The starting design was a 67-residue minibinder against a DUF4262 domain-containing protein from Actinomycetes. Its fourth strand ran alongside a strand of the target, joined by backbone hydrogen bonds, while its helix rested against the neighbouring surface. All structures and binding effects here were computed rather than measured, and could be mistaken.

Target: MCFECENRDRSGYLERLRGGVAARGWLVQGVEGAGPYPPWAYTIGLSGYGLPELVVTGLPALAAGGLLNNLAAQVLRGSPPTAGERIQLPDGPLVEVVELTEPSVHLVFAAALYGPEIRALQLVHADAQGRFPWSPDYRDGRAGQPVLGPRHAH

Starting design: QIFDFKVFANDDEILILALDGKGNYILYYKDKDGNELLITIPPKDPKDEEEAKKKIEKIIEEIKKLQ

The predicted pose of the binder on its target:
Amino acid sequence: MCFECENRDRSGYLERLRGGVAARGWLVQGVEGAGPYPPWAYTIGLSGYGLPELVVTGLPALAAGGLLNNLAAQVLRGSPPTAGERIQLPDGPLVEVVELTEPSVHLVFAAALYGPEIRALQLVHADAQGRFPWSPDYRDGRAGQPVLGPRHAH
Amino acid sequence: QIFDFKVFANDDEILILALDGKGNYILYYKDKDGNELLITIPPKDPKDEEEAKKKIEKIIEEIKKLQ
């Protein structure tokens, strides 16, 4: 694995990202939660096809990885979802799609590979009662799913 | 600063890397369908090795449930 100094470690890490993208078309970068920061994850590679990257927040990285890997495969076979669309994921949550305002600020390694002009869509998932983070009673007021762009106007 | 290098190999093809001196670990996981996932595990307390190991073991246990 890459155990080099900071510059060599960054180059080796980016090379691993490029290798994973070349092999399958994307990979998922997840980040587990720490202190007040919820876990989250994003795809790296869909930008190479002219498509937006996919993002989830507020799910453990392994669960987010499964969700994103399944949806990325579907997006490559068809078309990406659109902002404001509601999707019932098979064996998963109901989601509403939000386009990120500043994807390069959040998806640092995707921006490192593709530049700052990347696009990204967040899959904002509902709680057990079908409520979304913009509802004041989402998760009985507990929050925990940052939404990284404006909700699409309906 | 360069962090302690730890490499764990197991039957579930999970490889654990430490990339920096902040105690971050990276899990690499490739499932049977070829899906790849890199998980960065920041510690709650940067020097708490046992907490990081518990997070890693929990993730490994959850991966075994998927297989």

The first candidate was I39Y, on the pairing strand, where Ile39 lay against target Ala61. Swapped into the starting design, the change severely impaired predicted binding. No reliable pose emerged, perhaps because a tyrosine ring needs more room than the target helix leaves.

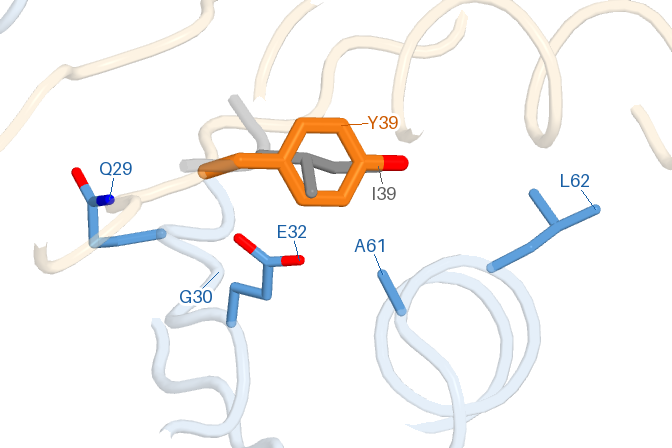
I39Y near target Ala61 and Leu62, with the old side chain gray, the new one orange and target residues blue. Dashes in these pictures mark polar contacts in a single prediction; some don't hold up in repeat predictions, and the text doesn't count them.

Next came F5M/L38H/I59N. Phe5, on the first strand, had no lasting contact; Leu38 touched target Tyr13 and Arg16 and paired with Val28 and Gly30; helical Ile59 met target Glu32. Introducing the three lowered predicted affinity. The complex could not be modelled confidently, and no single change could be blamed.

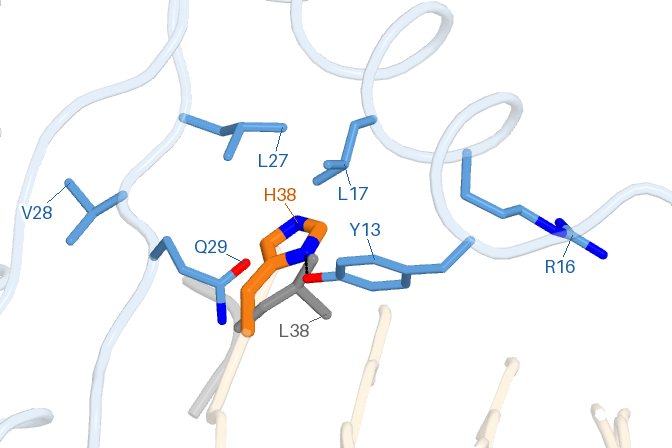
L38H near target Tyr13 and Arg16.

E62A shortened a helix residue that only grazed target Leu62. The mutant's predicted binding was diminished. Its pose was uncertain, and so faint a contact did not explain the loss.

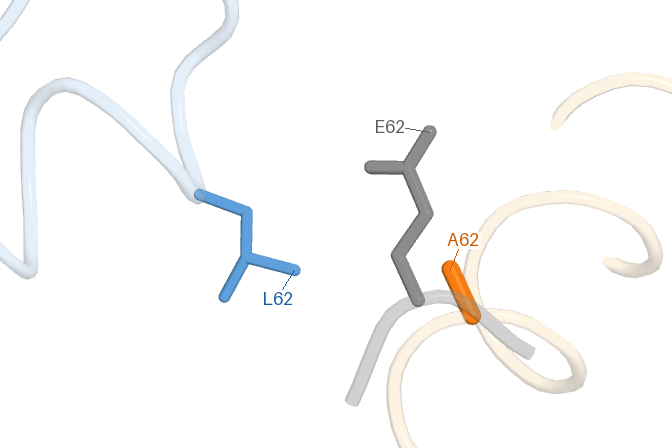
E62A near target Leu62, laid onto the earlier design's pose.

N35S/E36F/I39S altered the pairing strand. Asn35 hydrogen-bonded to target Arg24 and touched Asn69, Glu36 paired with target Val28, and Ile39 met target Ala61. The variant's predicted affinity decreased sharply. No dependable pose was found; the two serines may have been too short to keep their predecessors' contacts.

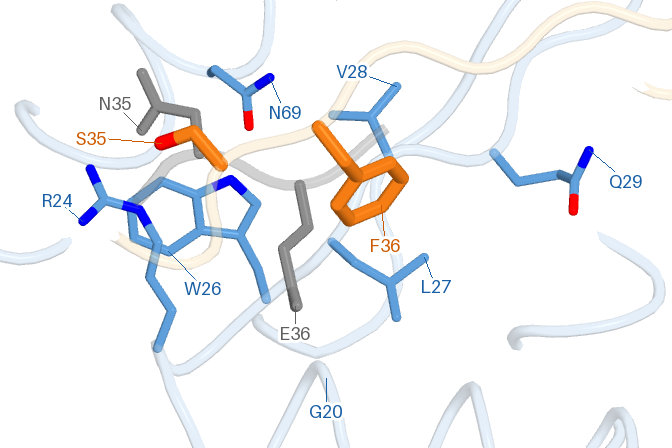
E36F and N35S near target Arg24, Val28 and Asn69, laid onto the earlier design's pose.

Y28F removed a hydroxyl from a third-strand residue with no consistent target contact. The variant was predicted to gain affinity and became the running best. Phe28 settled against target Arg16, plausibly because a wholly nonpolar ring lies more easily along an arginine side chain.

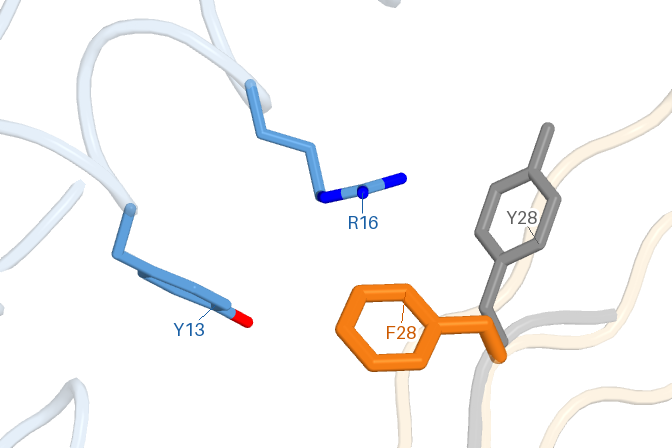
Y28F near target Tyr13 and Arg16.

E36Y replaced a glutamate that held target Val28 only through the backbone. Swapped into the running best, it impaired predicted binding. Tyr36 kept the pairing and reached target Gly20, Arg24 and Leu27, but binder Ile26 lost target Phe3, and binder Gly34 lost a backbone bond to target Arg24. In this setting, the losses may have outweighed the new packing.

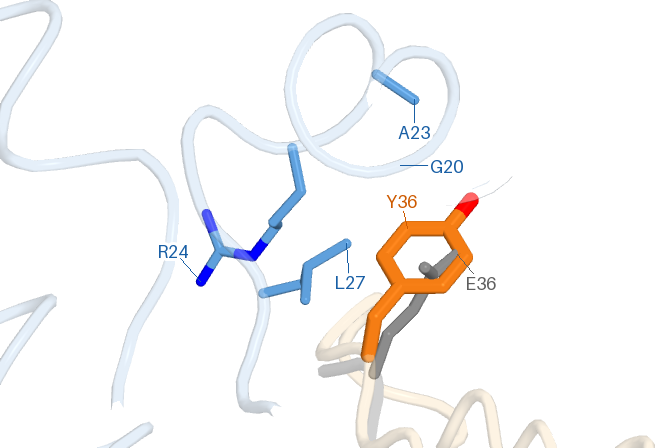
E36Y near target Gly20, Arg24 and Leu27.

In D4E/G21S/T40I, first-strand Asp4 and loop Gly21 had no regular contacts, while Thr40 hydrogen-bonded to target Gln29 and paired with Gly30 and Glu32. Introducing the set raised predicted affinity, and it was carried forward. The longer Glu4 formed a salt bridge with target Arg16, and Ser21 hydrogen-bonded to target Asp9. Ile40, β-branched like threonine and so suited to a strand, kept the pairing and leaned on target Gln29 and Phe109. Any of these could have contributed.

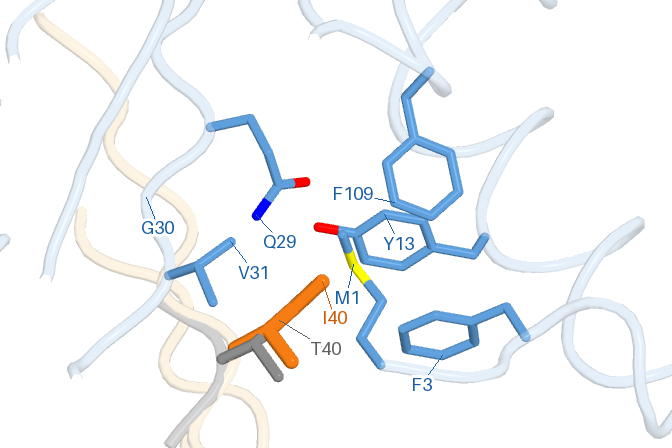
T40I near target Gln29 and Phe109.

L38N made a pairing-strand residue polar. Leu38 now touched target Tyr13 and Leu27, with backbone bonds to Val28, Gln29 and Gly30. The mutant's predicted binding was enhanced, making it the running best. Asn38 kept the backbone bonds but gave up the packing, and binder Asp20 and Ile26 lost target Phe3. The contacts did not account for the gain.

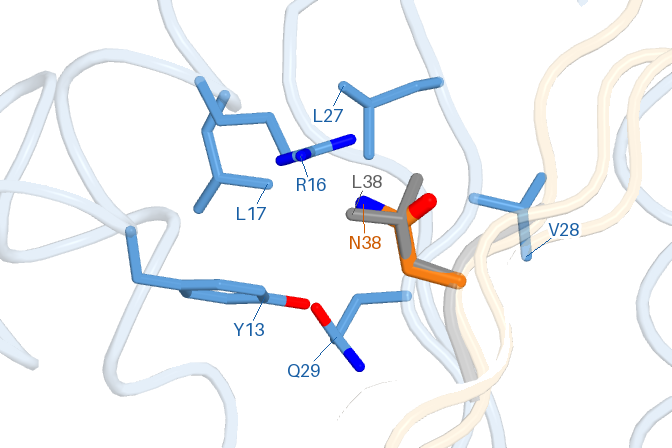
L38N near target Tyr13 and Leu27.

D20S removed a second-strand negative charge lying close to the like charge of target Asp9. The variant's predicted affinity decreased. Ser20 made no stable contact, binder Gln1 and Ser21 lost backbone bonds to target Asp9, and Ile40 left target Phe109. The aspartate may have positioned the adjoining loop, a service worth more than any repulsion cost.

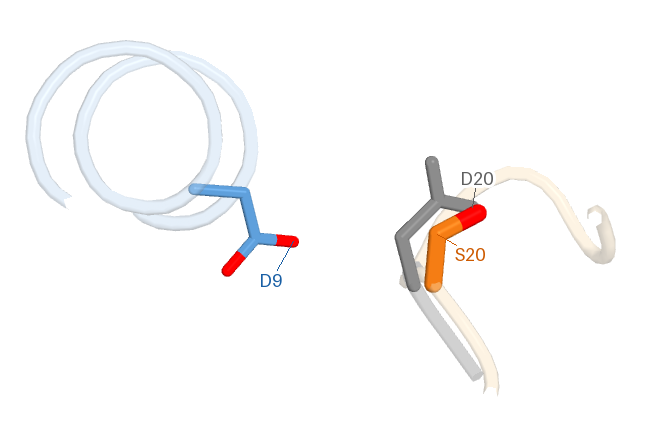
D20S near target Asp9.

F5K/N10T/E36Y combined changes at Phe5 and loop Asn10, neither in steady contact, with one at Glu36, paired with target Val28. The variant was predicted to gain affinity and became the running best. Lys5 and Thr10 stayed clear of the target, while Tyr36 covered target Gly20, Ala23, Arg24 and Leu27. Asn38 gained a hydrogen bond to target Tyr13, though Ile40 lost target Phe109. Since E36Y alone had scored worse earlier, its value probably depended on its companions or on the intervening changes.

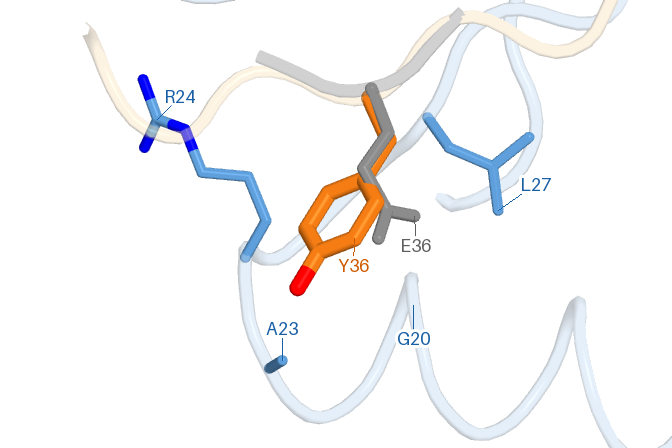
E36Y near target Gly20, Ala23, Arg24 and Leu27.

In Q1S/I26F/E50K, terminal Gln1 brushed target Asp9 and Arg16, third-strand Ile26 rested on target Tyr13, and helical Glu50 had no persistent partner. Swapped into the running best, the changes impaired predicted binding. Ser1 and Lys50 made no steady contacts, Phe26 still met target Tyr13, and Ile40 regained target Phe109. No clear cause stood out.

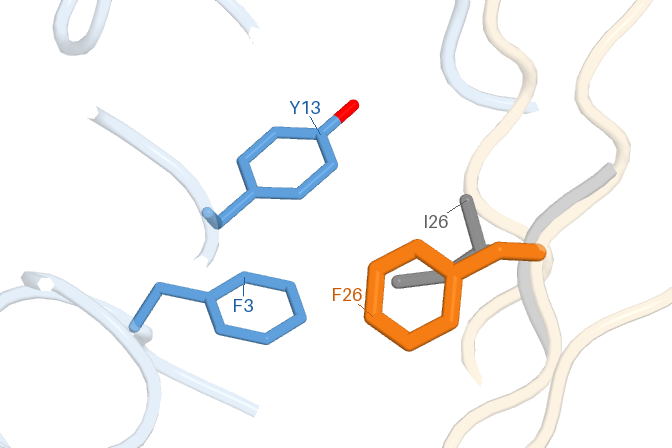
I26F near target Phe3 and Tyr13.

A9S/I26F/K44E changed first-strand Ala9, which had no regular contact, Ile26 at target Tyr13, and loop Lys44 at target Ala34. Introducing them lowered predicted affinity. Ser9 remained unengaged and Phe26 stayed on target Tyr13. Glu44 kept its contact and added a hydrogen bond to the backbone of target Gly35, while binder Leu66 met target Leu62. Extra contacts evidently did not guarantee a gain.

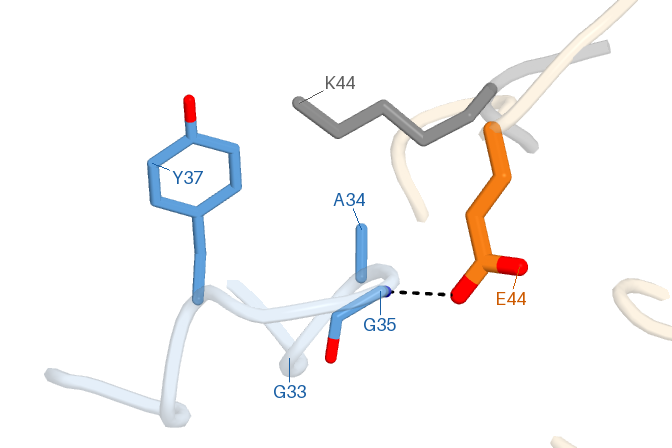
K44E near target Ala34 and Gly35.

Q1S/I26F/K44E regrouped changes at Gln1, Ile26 and Lys44, beside target Asp9, Tyr13 and Ala34 respectively. The mutant's predicted binding was diminished. Ser1 was disengaged, Phe26 and Glu44 behaved as before, and Ile40 reached target Phe109. Suspicion fell on I26F, common to all three combinations.

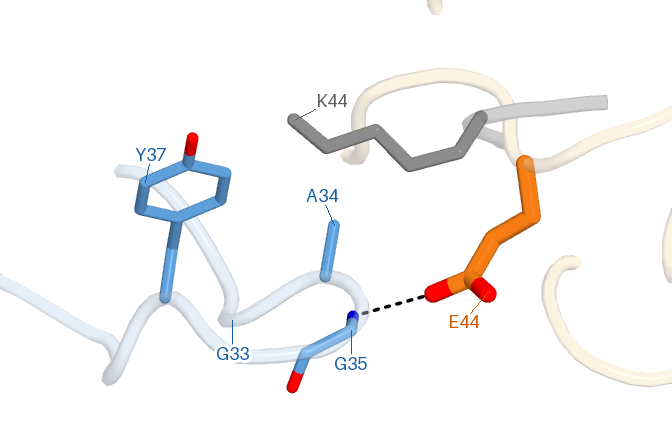
K44E near target Gly33, Ala34 and Gly35.

D20S was tried in the newer background, where Asp20 just skimmed target Asp9. The variant's predicted affinity decreased. Ser20 had no lasting contact and Ser21 lost its hydrogen bond to target Asp9, again suggesting that Asp20 supported its neighbour.

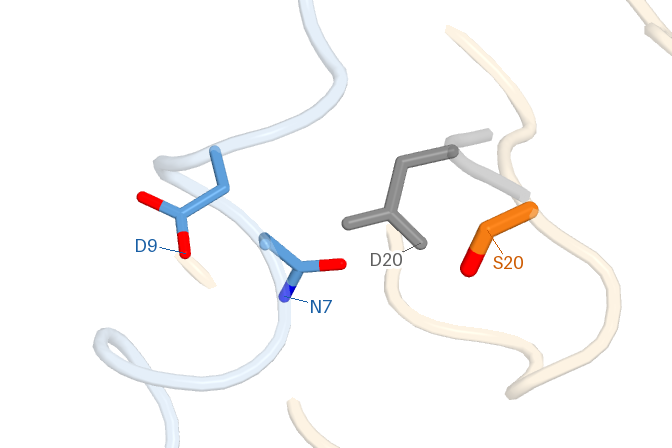
D20S near target Asn7 and Asp9.

I26F was then tested alone, replacing the isoleucine against target Tyr13. The variant was predicted to lose affinity. Phe26 kept that contact and binder Tyr29 gained target Leu62, but Tyr36 lost target Ala23. The larger ring may have shifted the binder's seating, and could explain the losses in the combinations containing it.

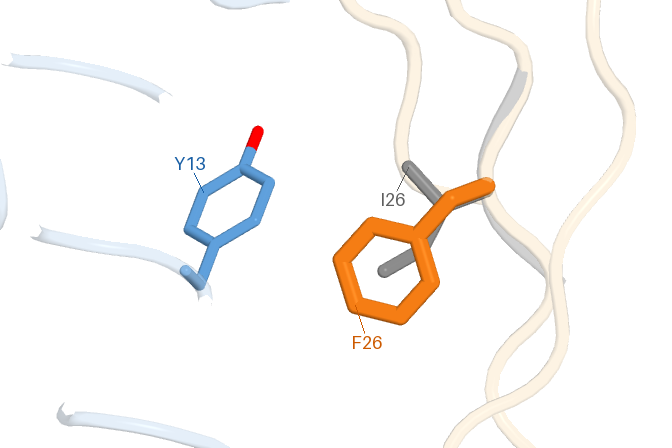
I26F near target Tyr13.

Q1S by itself shortened the residue that lightly touched target Asp9 and Arg16. Swapped into the running best, it left predicted binding about the same and was not kept. Ser1 still grazed target Asp9, and the terminus appeared to contribute little.

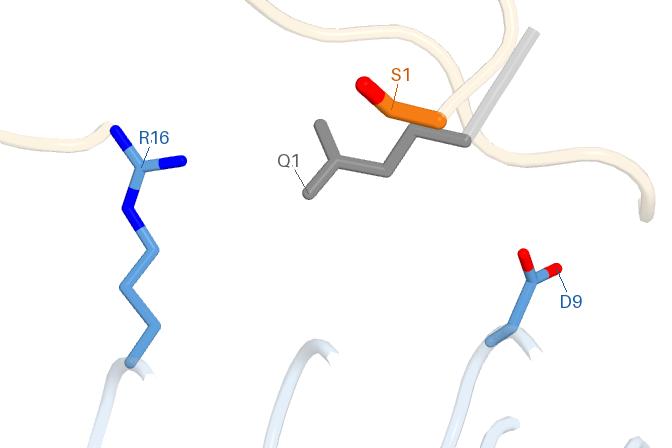
Q1S near target Asp9 and Arg16.

In I16Q/S21K/I40T, second-strand Ile16 brushed target Arg16, Ser21 hydrogen-bonded to target Asp9, and Ile40 lay on target Gln29 while pairing with Gly30 and Glu32. Introducing the set lowered predicted affinity. Gln16 lost contact, Lys21 scarcely reached target Asp9 despite its opposite charge, and Thr40 kept only the pairing. Asn38 also lost its backbone bond to target Gln29. These losses probably added up, though their shares could not be separated.

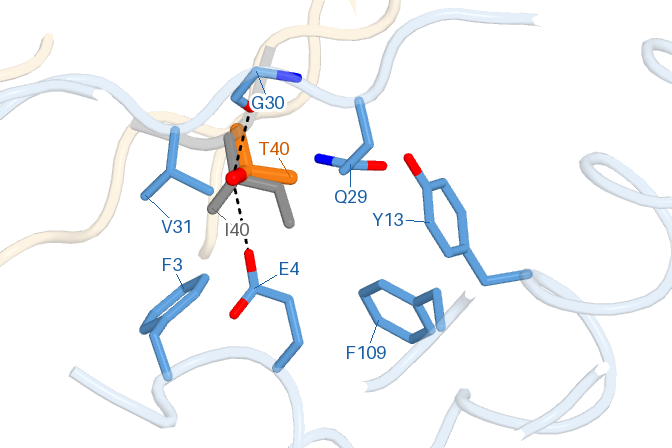
I40T near target Gln29, Gly30 and Phe109.

The best design overall carried D4E/F5K/N10T/G21S/Y28F/E36Y/L38N/T40I. It had a confidently modelled interface and was predicted to bind far better than the start.

Final design: QIFEKKVFATDDEILILALDSKGNYILFYKDKDGNYLNIIIPPKDPKDEEEAKKKIEKIIEEIKKLQ

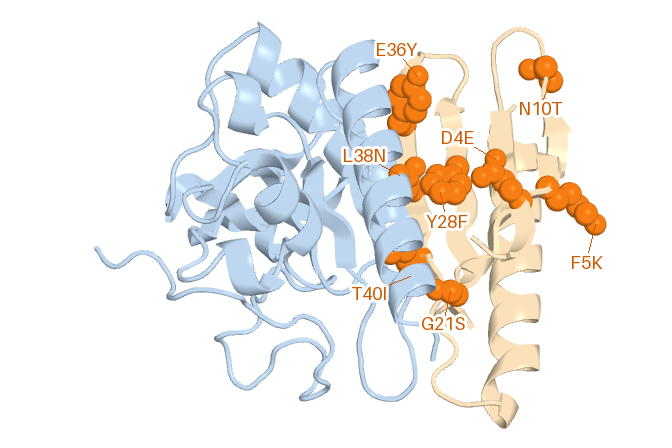
The whole final complex, with the target pale blue, the binder pale orange and side chains that differ from the start as orange spheres.

The predictions favored a binder whose positions 36, 38 and 40 paired with target Val28, Gly30 and Glu32. On that strand, the preferred design had asparagine at 35 for target Arg24, aliphatic residues at 37 and 39 against the helix bearing target Ala61 and Leu62, a small amide at 38 near target Tyr13, and isoleucine at 40 on target Gln29. Tyrosine at 36 was favored only in the later context. Around the strand, the models favored phenylalanine at 28 and isoleucine at 26 against target Arg16 and Tyr13. As part of a group, they also favored glutamate at 4 for target Arg16 and serine at 21 for target Asp9. They argued against the aromatic rings tried at binder positions 26 and 39, and against trimming binder Asp20 or Glu62, however marginal those two looked.